Researcher: What surface does this minibinder cover? The target is a carrier domain-containing protein from Polarella glacialis.

Target sequence: MAEDAQTTPGTEVQASPAAPPAGPTLEQLIEQITDIAGTLVGDEVASETPLMDAGLDSLAAVEFQNMLAKDFQGTSMPSTMMFDFPTAKEIATHLSTQLKGVHR

Starting binder: SRRERLARRYWFVQYFAALLLDDLRNDPDADPELIREVREAIDEIDRAMRRGEMTEEGLQRYYDRAERFVERLPSNREEFAALLEEVRRR

Modeller: A mostly helical patch, where the target's hydrophobic Met52, Leu59, Val62, Met82 and Phe83 lie among polar Asp57, Ser58, Gln65 and Asp84. The binder meets it with helix 1, helix 4 and its last residue. All structures here are model-generated, and the effects on binding are predictions from scoring them, not measurements.

Researcher: With the starting binder as the baseline, how does W11L/A18W/V87M fare?

Modeller: It scores far below. On binder helix 1, Trp11 rests against target Met52, Asp57, Ser58 and Ala61 and hydrogen-bonds to the backbone of Leu56, a bond leucine's side chain cannot make. Tryptophan at binder position 18 might also crowd target Leu59. The candidate cannot be placed reliably, so both explanations are inferences.

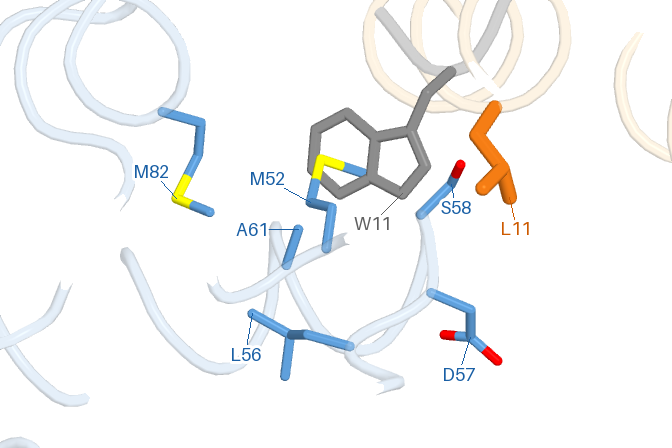
W11L, with the old side chain gray, the new one orange, and target residues including Met52, Leu56 and Ser58 blue. Here and below, any dashes link polar atoms that lie close in one sampled model; the discussion ignores those that don't recur across predictions.

Researcher: What about W11H/A18L/R90L?

Modeller: That comes out far behind in the prediction, with no dependable binding geometry. Histidine offers less surface than tryptophan, and leucine cannot keep the salt bridge between the binder's terminal Arg90 and target Asp84. Either loss could matter, as could the added bulk at position 18.

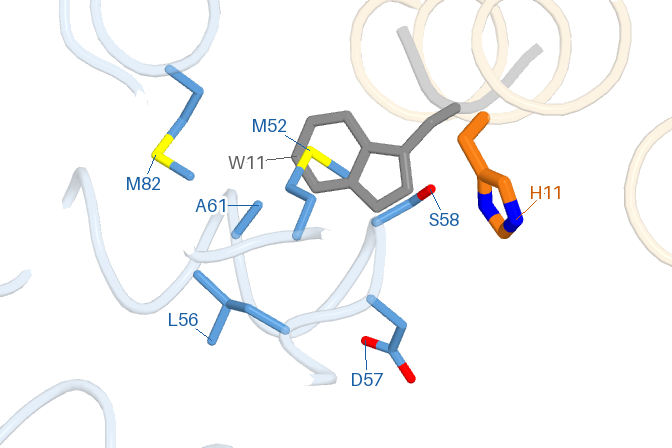
W11H beside target Met52, Leu56 and Asp57.

Researcher: And F12L/Y15K?

Modeller: It is predicted to be very harmful. Binder Phe12 lies against target Met82 and Phe83, while binder Tyr15 covers target Ala61, Val62 and Met82 and hydrogen-bonds to Gln65. The new arrangement is uncertain, but removing both rings and bringing a charge to hydrophobic surface is plausibly costly.

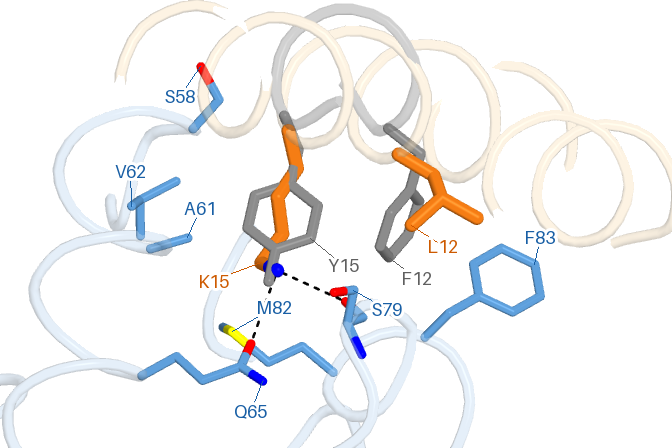
F12L/Y15K near target Val62, Gln65, Met82 and Phe83.

Researcher: What does W11F/Q14Y/E86H do?

Modeller: It scores far below the baseline. It shrinks the ring at 11, puts a bulky tyrosine where binder Gln14 hydrogen-bonds to target Ser58, and replaces helix 4's Glu86, which touches target Thr80. Without a trustworthy complex, the contacts cannot tell us which matters.

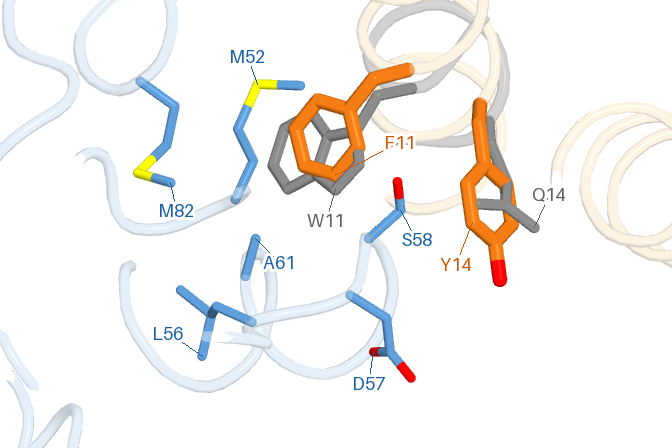
W11F/Q14Y with target Met52, Asp57 and Ser58.

Researcher: How about W11N/R90I?

Modeller: This candidate is predicted to bind much more weakly. Binder Asn11 hydrogen-bonds to target Ser58 but gives up tryptophan's broad packing. Binder Ile90 still touches target Phe83, without the bridge to Asp84. A small polar contact seems poor compensation for those losses.

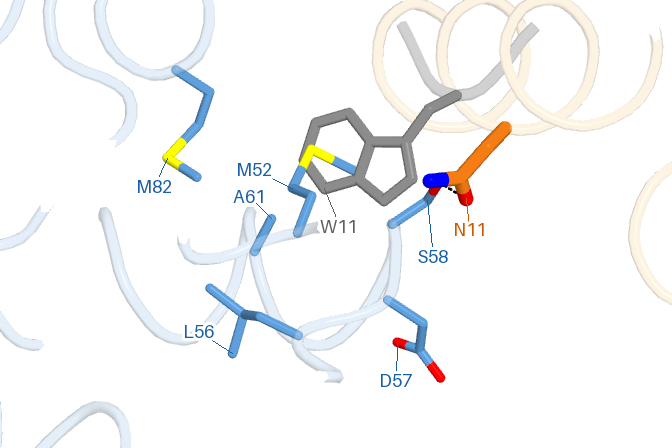
W11N beside target Met52, Ser58 and Ala61.

Researcher: And A18I/R90E?

Modeller: It scores below the baseline. Binder Ile18 reaches beyond target Leu59 to Ser58 and Val62, though binder Asp22 loses its contact with that valine. Binder Glu90 stays on target Phe83 but replaces the salt bridge partner of Asp84 with another acid, which may outweigh the added packing.

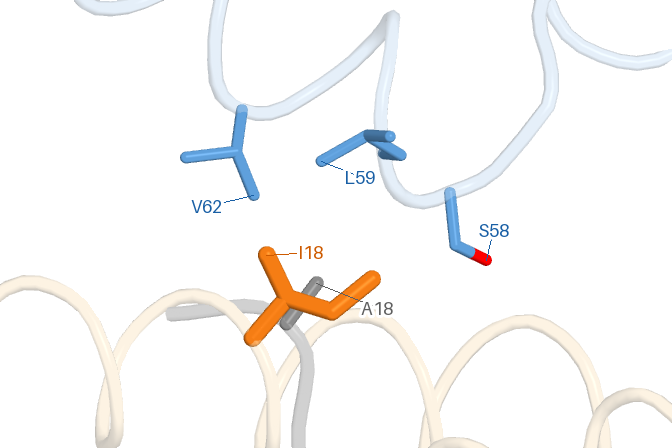
A18I among target Ser58, Leu59 and Val62.

Researcher: What happens with W11F/F12N/Q14A?

Modeller: It comes out ahead in the prediction and becomes the baseline. All three side chains shrink: binder Phe11 keeps target Met52 and Asp57, binder Asn12 keeps target Phe83, and binder Ala14 only grazes target Ser58. Meanwhile the binder's Tyr15 and Leu83 both gain contact with target Phe83, so the trimming may let the helices settle differently. W11F also appears in a losing candidate, which suggests that its companions matter, but no substitution can take the credit alone.

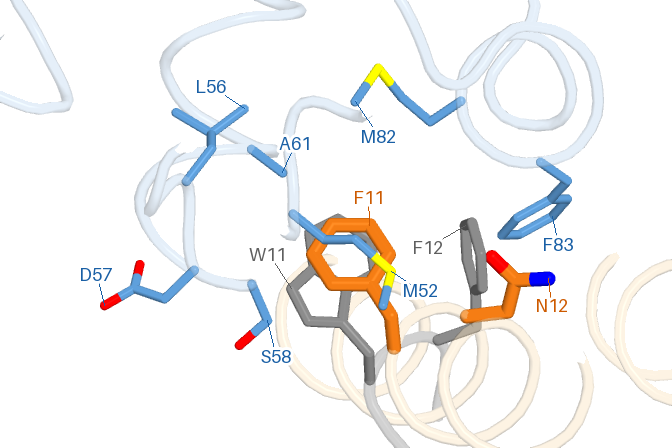
W11F/F12N with target Met52, Asp57 and Phe83.

Researcher: From there, what does L19M/V87M do?

Modeller: The pair is predicted to be harmful. Binder residue 19 moves from target Val62 to Ser79, exchanging a hydrophobic partner for a polar one. On binder helix 4, Met87 still meets target Phe83, but neighbouring Leu83 no longer does. Flexible methionines may fit less snugly than the branched originals.

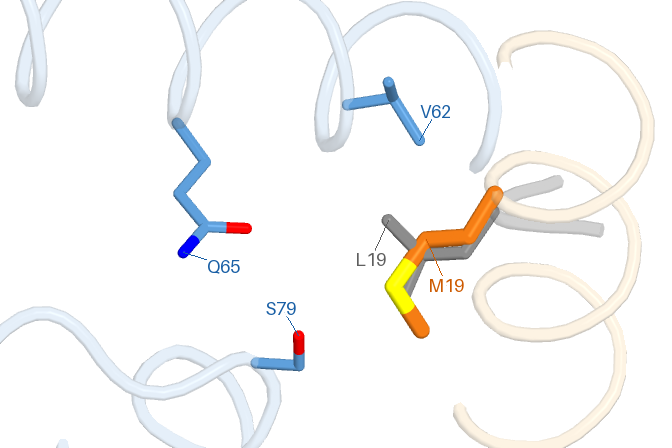
L19M near target Val62, Gln65 and Ser79.

Researcher: And A7K/F11D/Y15M?

Modeller: That falls far behind in the prediction. Binder Lys7 gains a salt bridge to target Asp53, but binder Asp11 puts a negative charge near the same acid. Binder Met15 keeps tyrosine's packing partners without the hydrogen bond to target Gln65, and binder Arg8 leaves target Met52. Repulsion and lost aromatic surface probably outweigh the bridge.

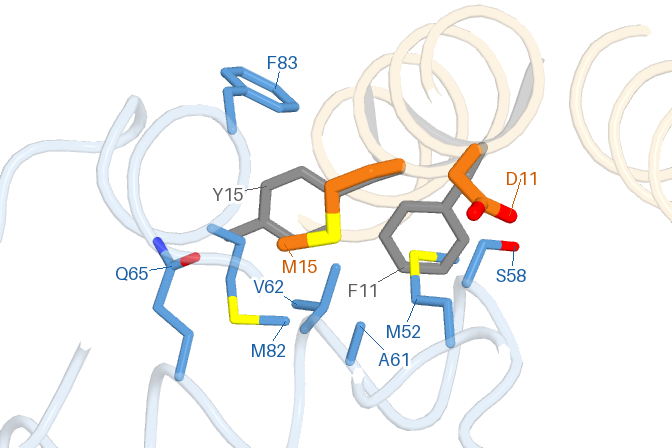
F11D/Y15M with target Met52, Val62, Gln65 and Met82.

Researcher: How does F11M/A18V/E86D compare?

Modeller: It scores far below, and its placement is unresolved. Methionine removes the flat ring lying on target Met52 and Asp57, valine adds a branch beside target Ser58 and Leu59, and aspartate shortens the reach toward target Thr80. Any of these could contribute.

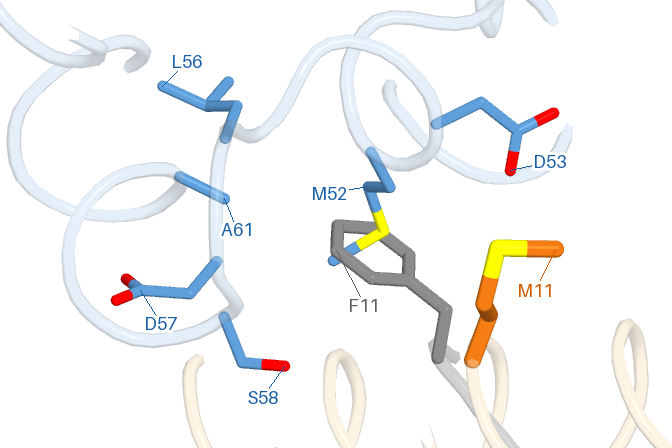
F11M beside target Met52, Asp53 and Asp57.

Researcher: What about A7S/F11V/L19I?

Modeller: Much weaker binding is predicted. Binder Ser7 has no consistent partner, binder Val11 retains target Met52 but loses Asp57, and binder Ile19 shifts from target Val62 to Ser79, as methionine does. Valine may be too short to replace the ring, and all three newcomers generally favor helices less.

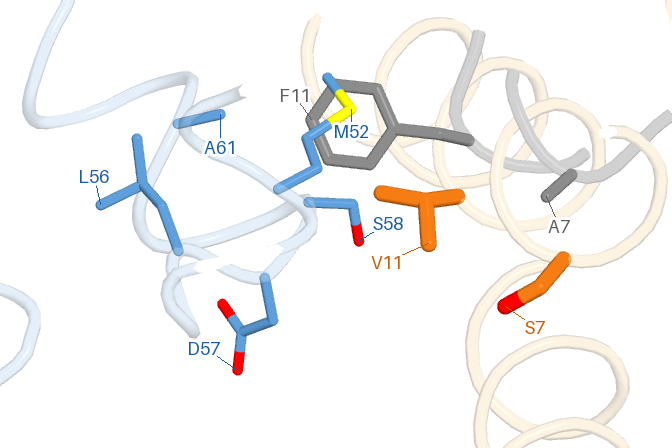
A7S/F11V near target Met52, Leu56 and Asp57.

Researcher: And N12Y/A18F/V87Y?

Modeller: It is predicted to be strongly harmful. Binder positions 12 and 87 both already touch target Phe83, and binder Ala18 sits close against target Ser58 and Leu59. Large rings may overfill these spaces, although there is no reliable structure to show it.

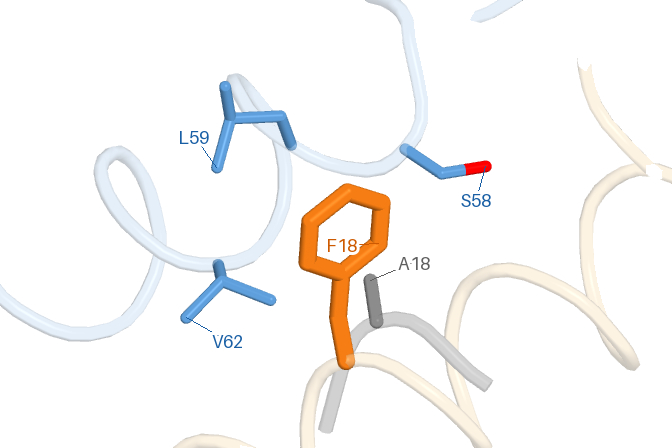
A18F with target Ser58, Leu59 and Val62.

Researcher: What does D22Q/M49R do?

Modeller: This candidate is predicted to bind more tightly, and both substitutions join the baseline. Binder Gln22 keeps the contact with target Val62 and adds a hydrogen bond to Asn66, as its longer, neutral side chain allows. Arg49, on binder helix 2, only brushes target Met52 and Asp57, though its charge could suit that acidic area. The hydrogen bond is the more visible explanation, but the effects are not separated.

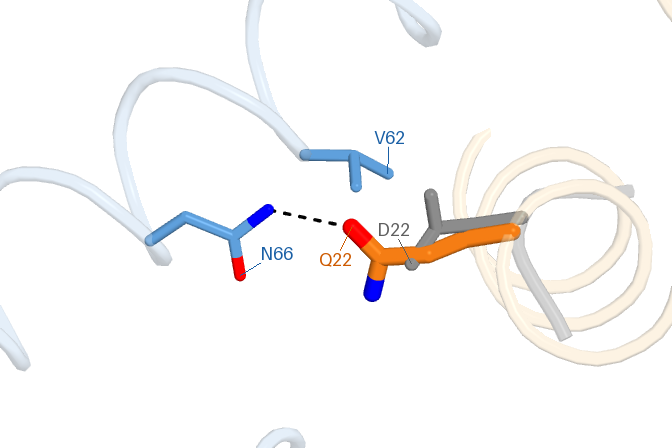
D22Q beside target Val62 and Asn66.

Researcher: How about V87E/R90Y?

Modeller: It scores below the new baseline. Binder Glu87 sets a charge against the ring of target Phe83, while binder Tyr90 leaves that ring and meets target Asp84 with a hydrogen bond in place of the salt bridge. Both look like poorer chemical matches.

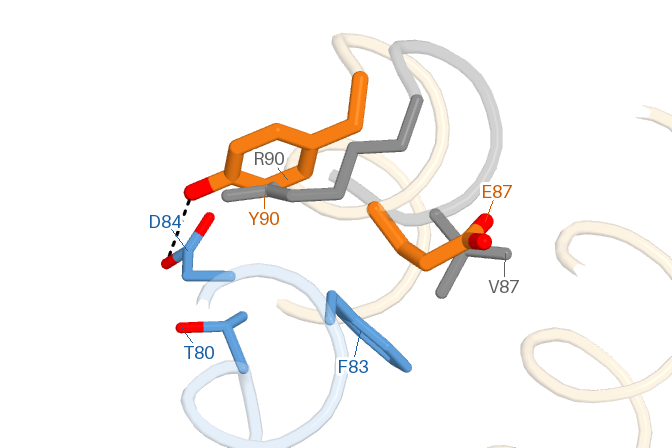
V87E/R90Y near target Thr80, Phe83 and Asp84.

Researcher: And R8Q/N12Q/R49A?

Modeller: The prediction puts it behind. Binder Gln8 keeps target Met52 but loses Pro86, binder Gln12 stays on target Phe83, and binder Ala49 makes no lasting contact. Binder Phe11 does gain target Ala61, but removing two arginines may cost both reach and attraction to an acidic surface.

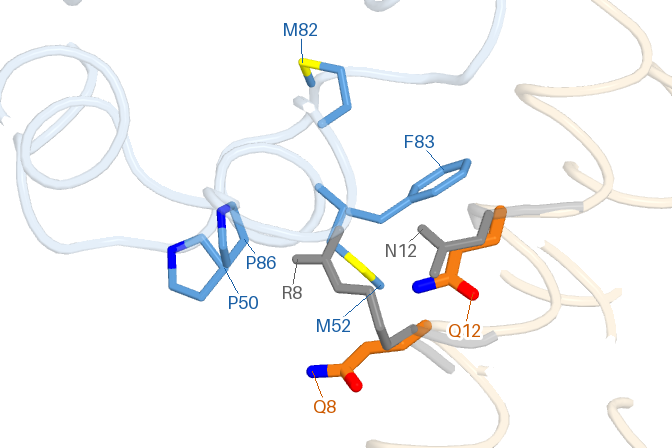
R8Q/N12Q with target Met52, Phe83 and Pro86.

Researcher: What happens with Q22T/R90N?

Modeller: It is predicted to bind more weakly. Binder Thr22 loses the hydrogen bond to target Asn66 and hardly reaches Val62, while binder Asn90 lets go of target Phe83 and Asp84. Helix 4 also loses contact with target Ser79 and Thr80, though helix 1 picks up Ser79. Both replacements seem too short.

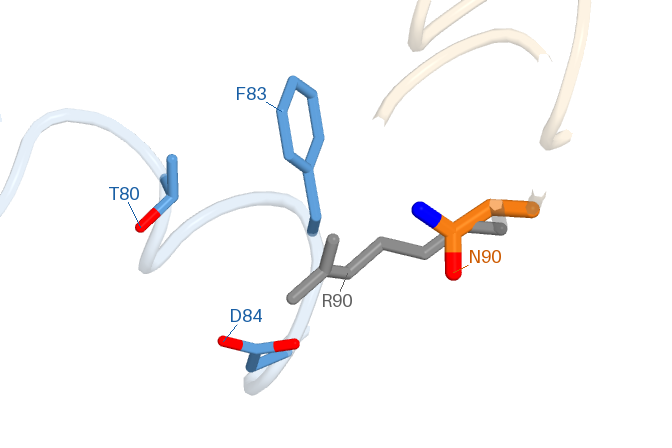
R90N near target Thr80, Phe83 and Asp84.

Researcher: And F11L/Y15L?

Modeller: That scores far below the baseline. Binder Leu11 holds only target Met52, and binder Leu15 keeps target Met82 and Phe83 but loses Ala61 and Val62. Hydrophobicity alone appears insufficient, since the rings span surface that the leucines leave uncovered.

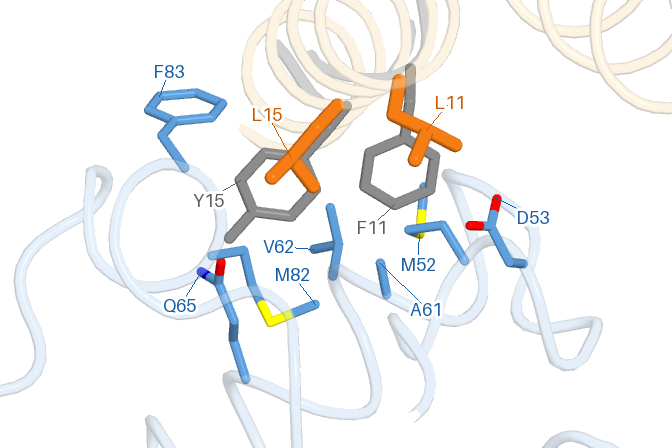
F11L/Y15L among target Met52, Ala61, Val62, Met82 and Phe83.

Researcher: Which design is best overall?

Modeller: The one carrying W11F/F12N/Q14A/D22Q/M49R. It scores far above the start, with a confidently predicted interface.

Final binder: SRRERLARRYFNVAYFAALLLQDLRNDPDADPELIREVREAIDEIDRARRRGEMTEEGLQRYYDRAERFVERLPSNREEFAALLEEVRRR

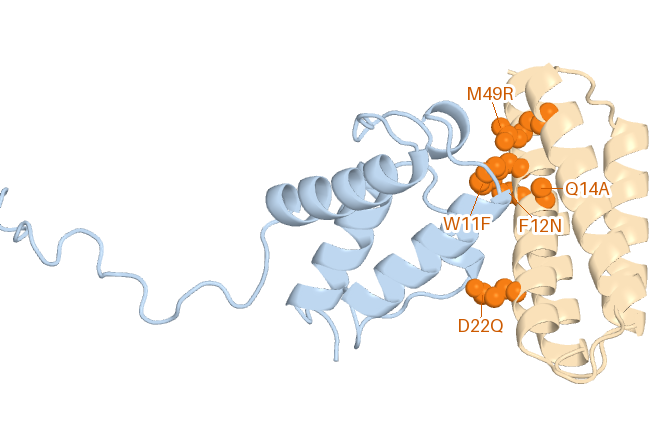
The final complex, with the target pale blue, the binder pale orange and the substituted side chains as orange spheres.

Researcher: So what does this target want from a binder?

Modeller: The predictions favor an aromatic pair on helix 1: Phe11 over target Met52 and Asp57, and Tyr15 across target Ala61, Val62, Met82 and Phe83. Around them, they favor compact binder residues at 12, 14 and 18, leucine at 19 against target Val62, and glutamine at 22 reaching target Asn66. The binder's hydrophobic Leu83 and Val87 cover target Phe83, its Arg8 extends to target Pro86, and its Arg90 pairs with target Asp84.

They disfavor losing either ring, enlarging position 18, shortening the long polar side chains, and placing acids at 11, 87 or 90. Every candidate changes several residues together, so each preference for a single position remains an inference.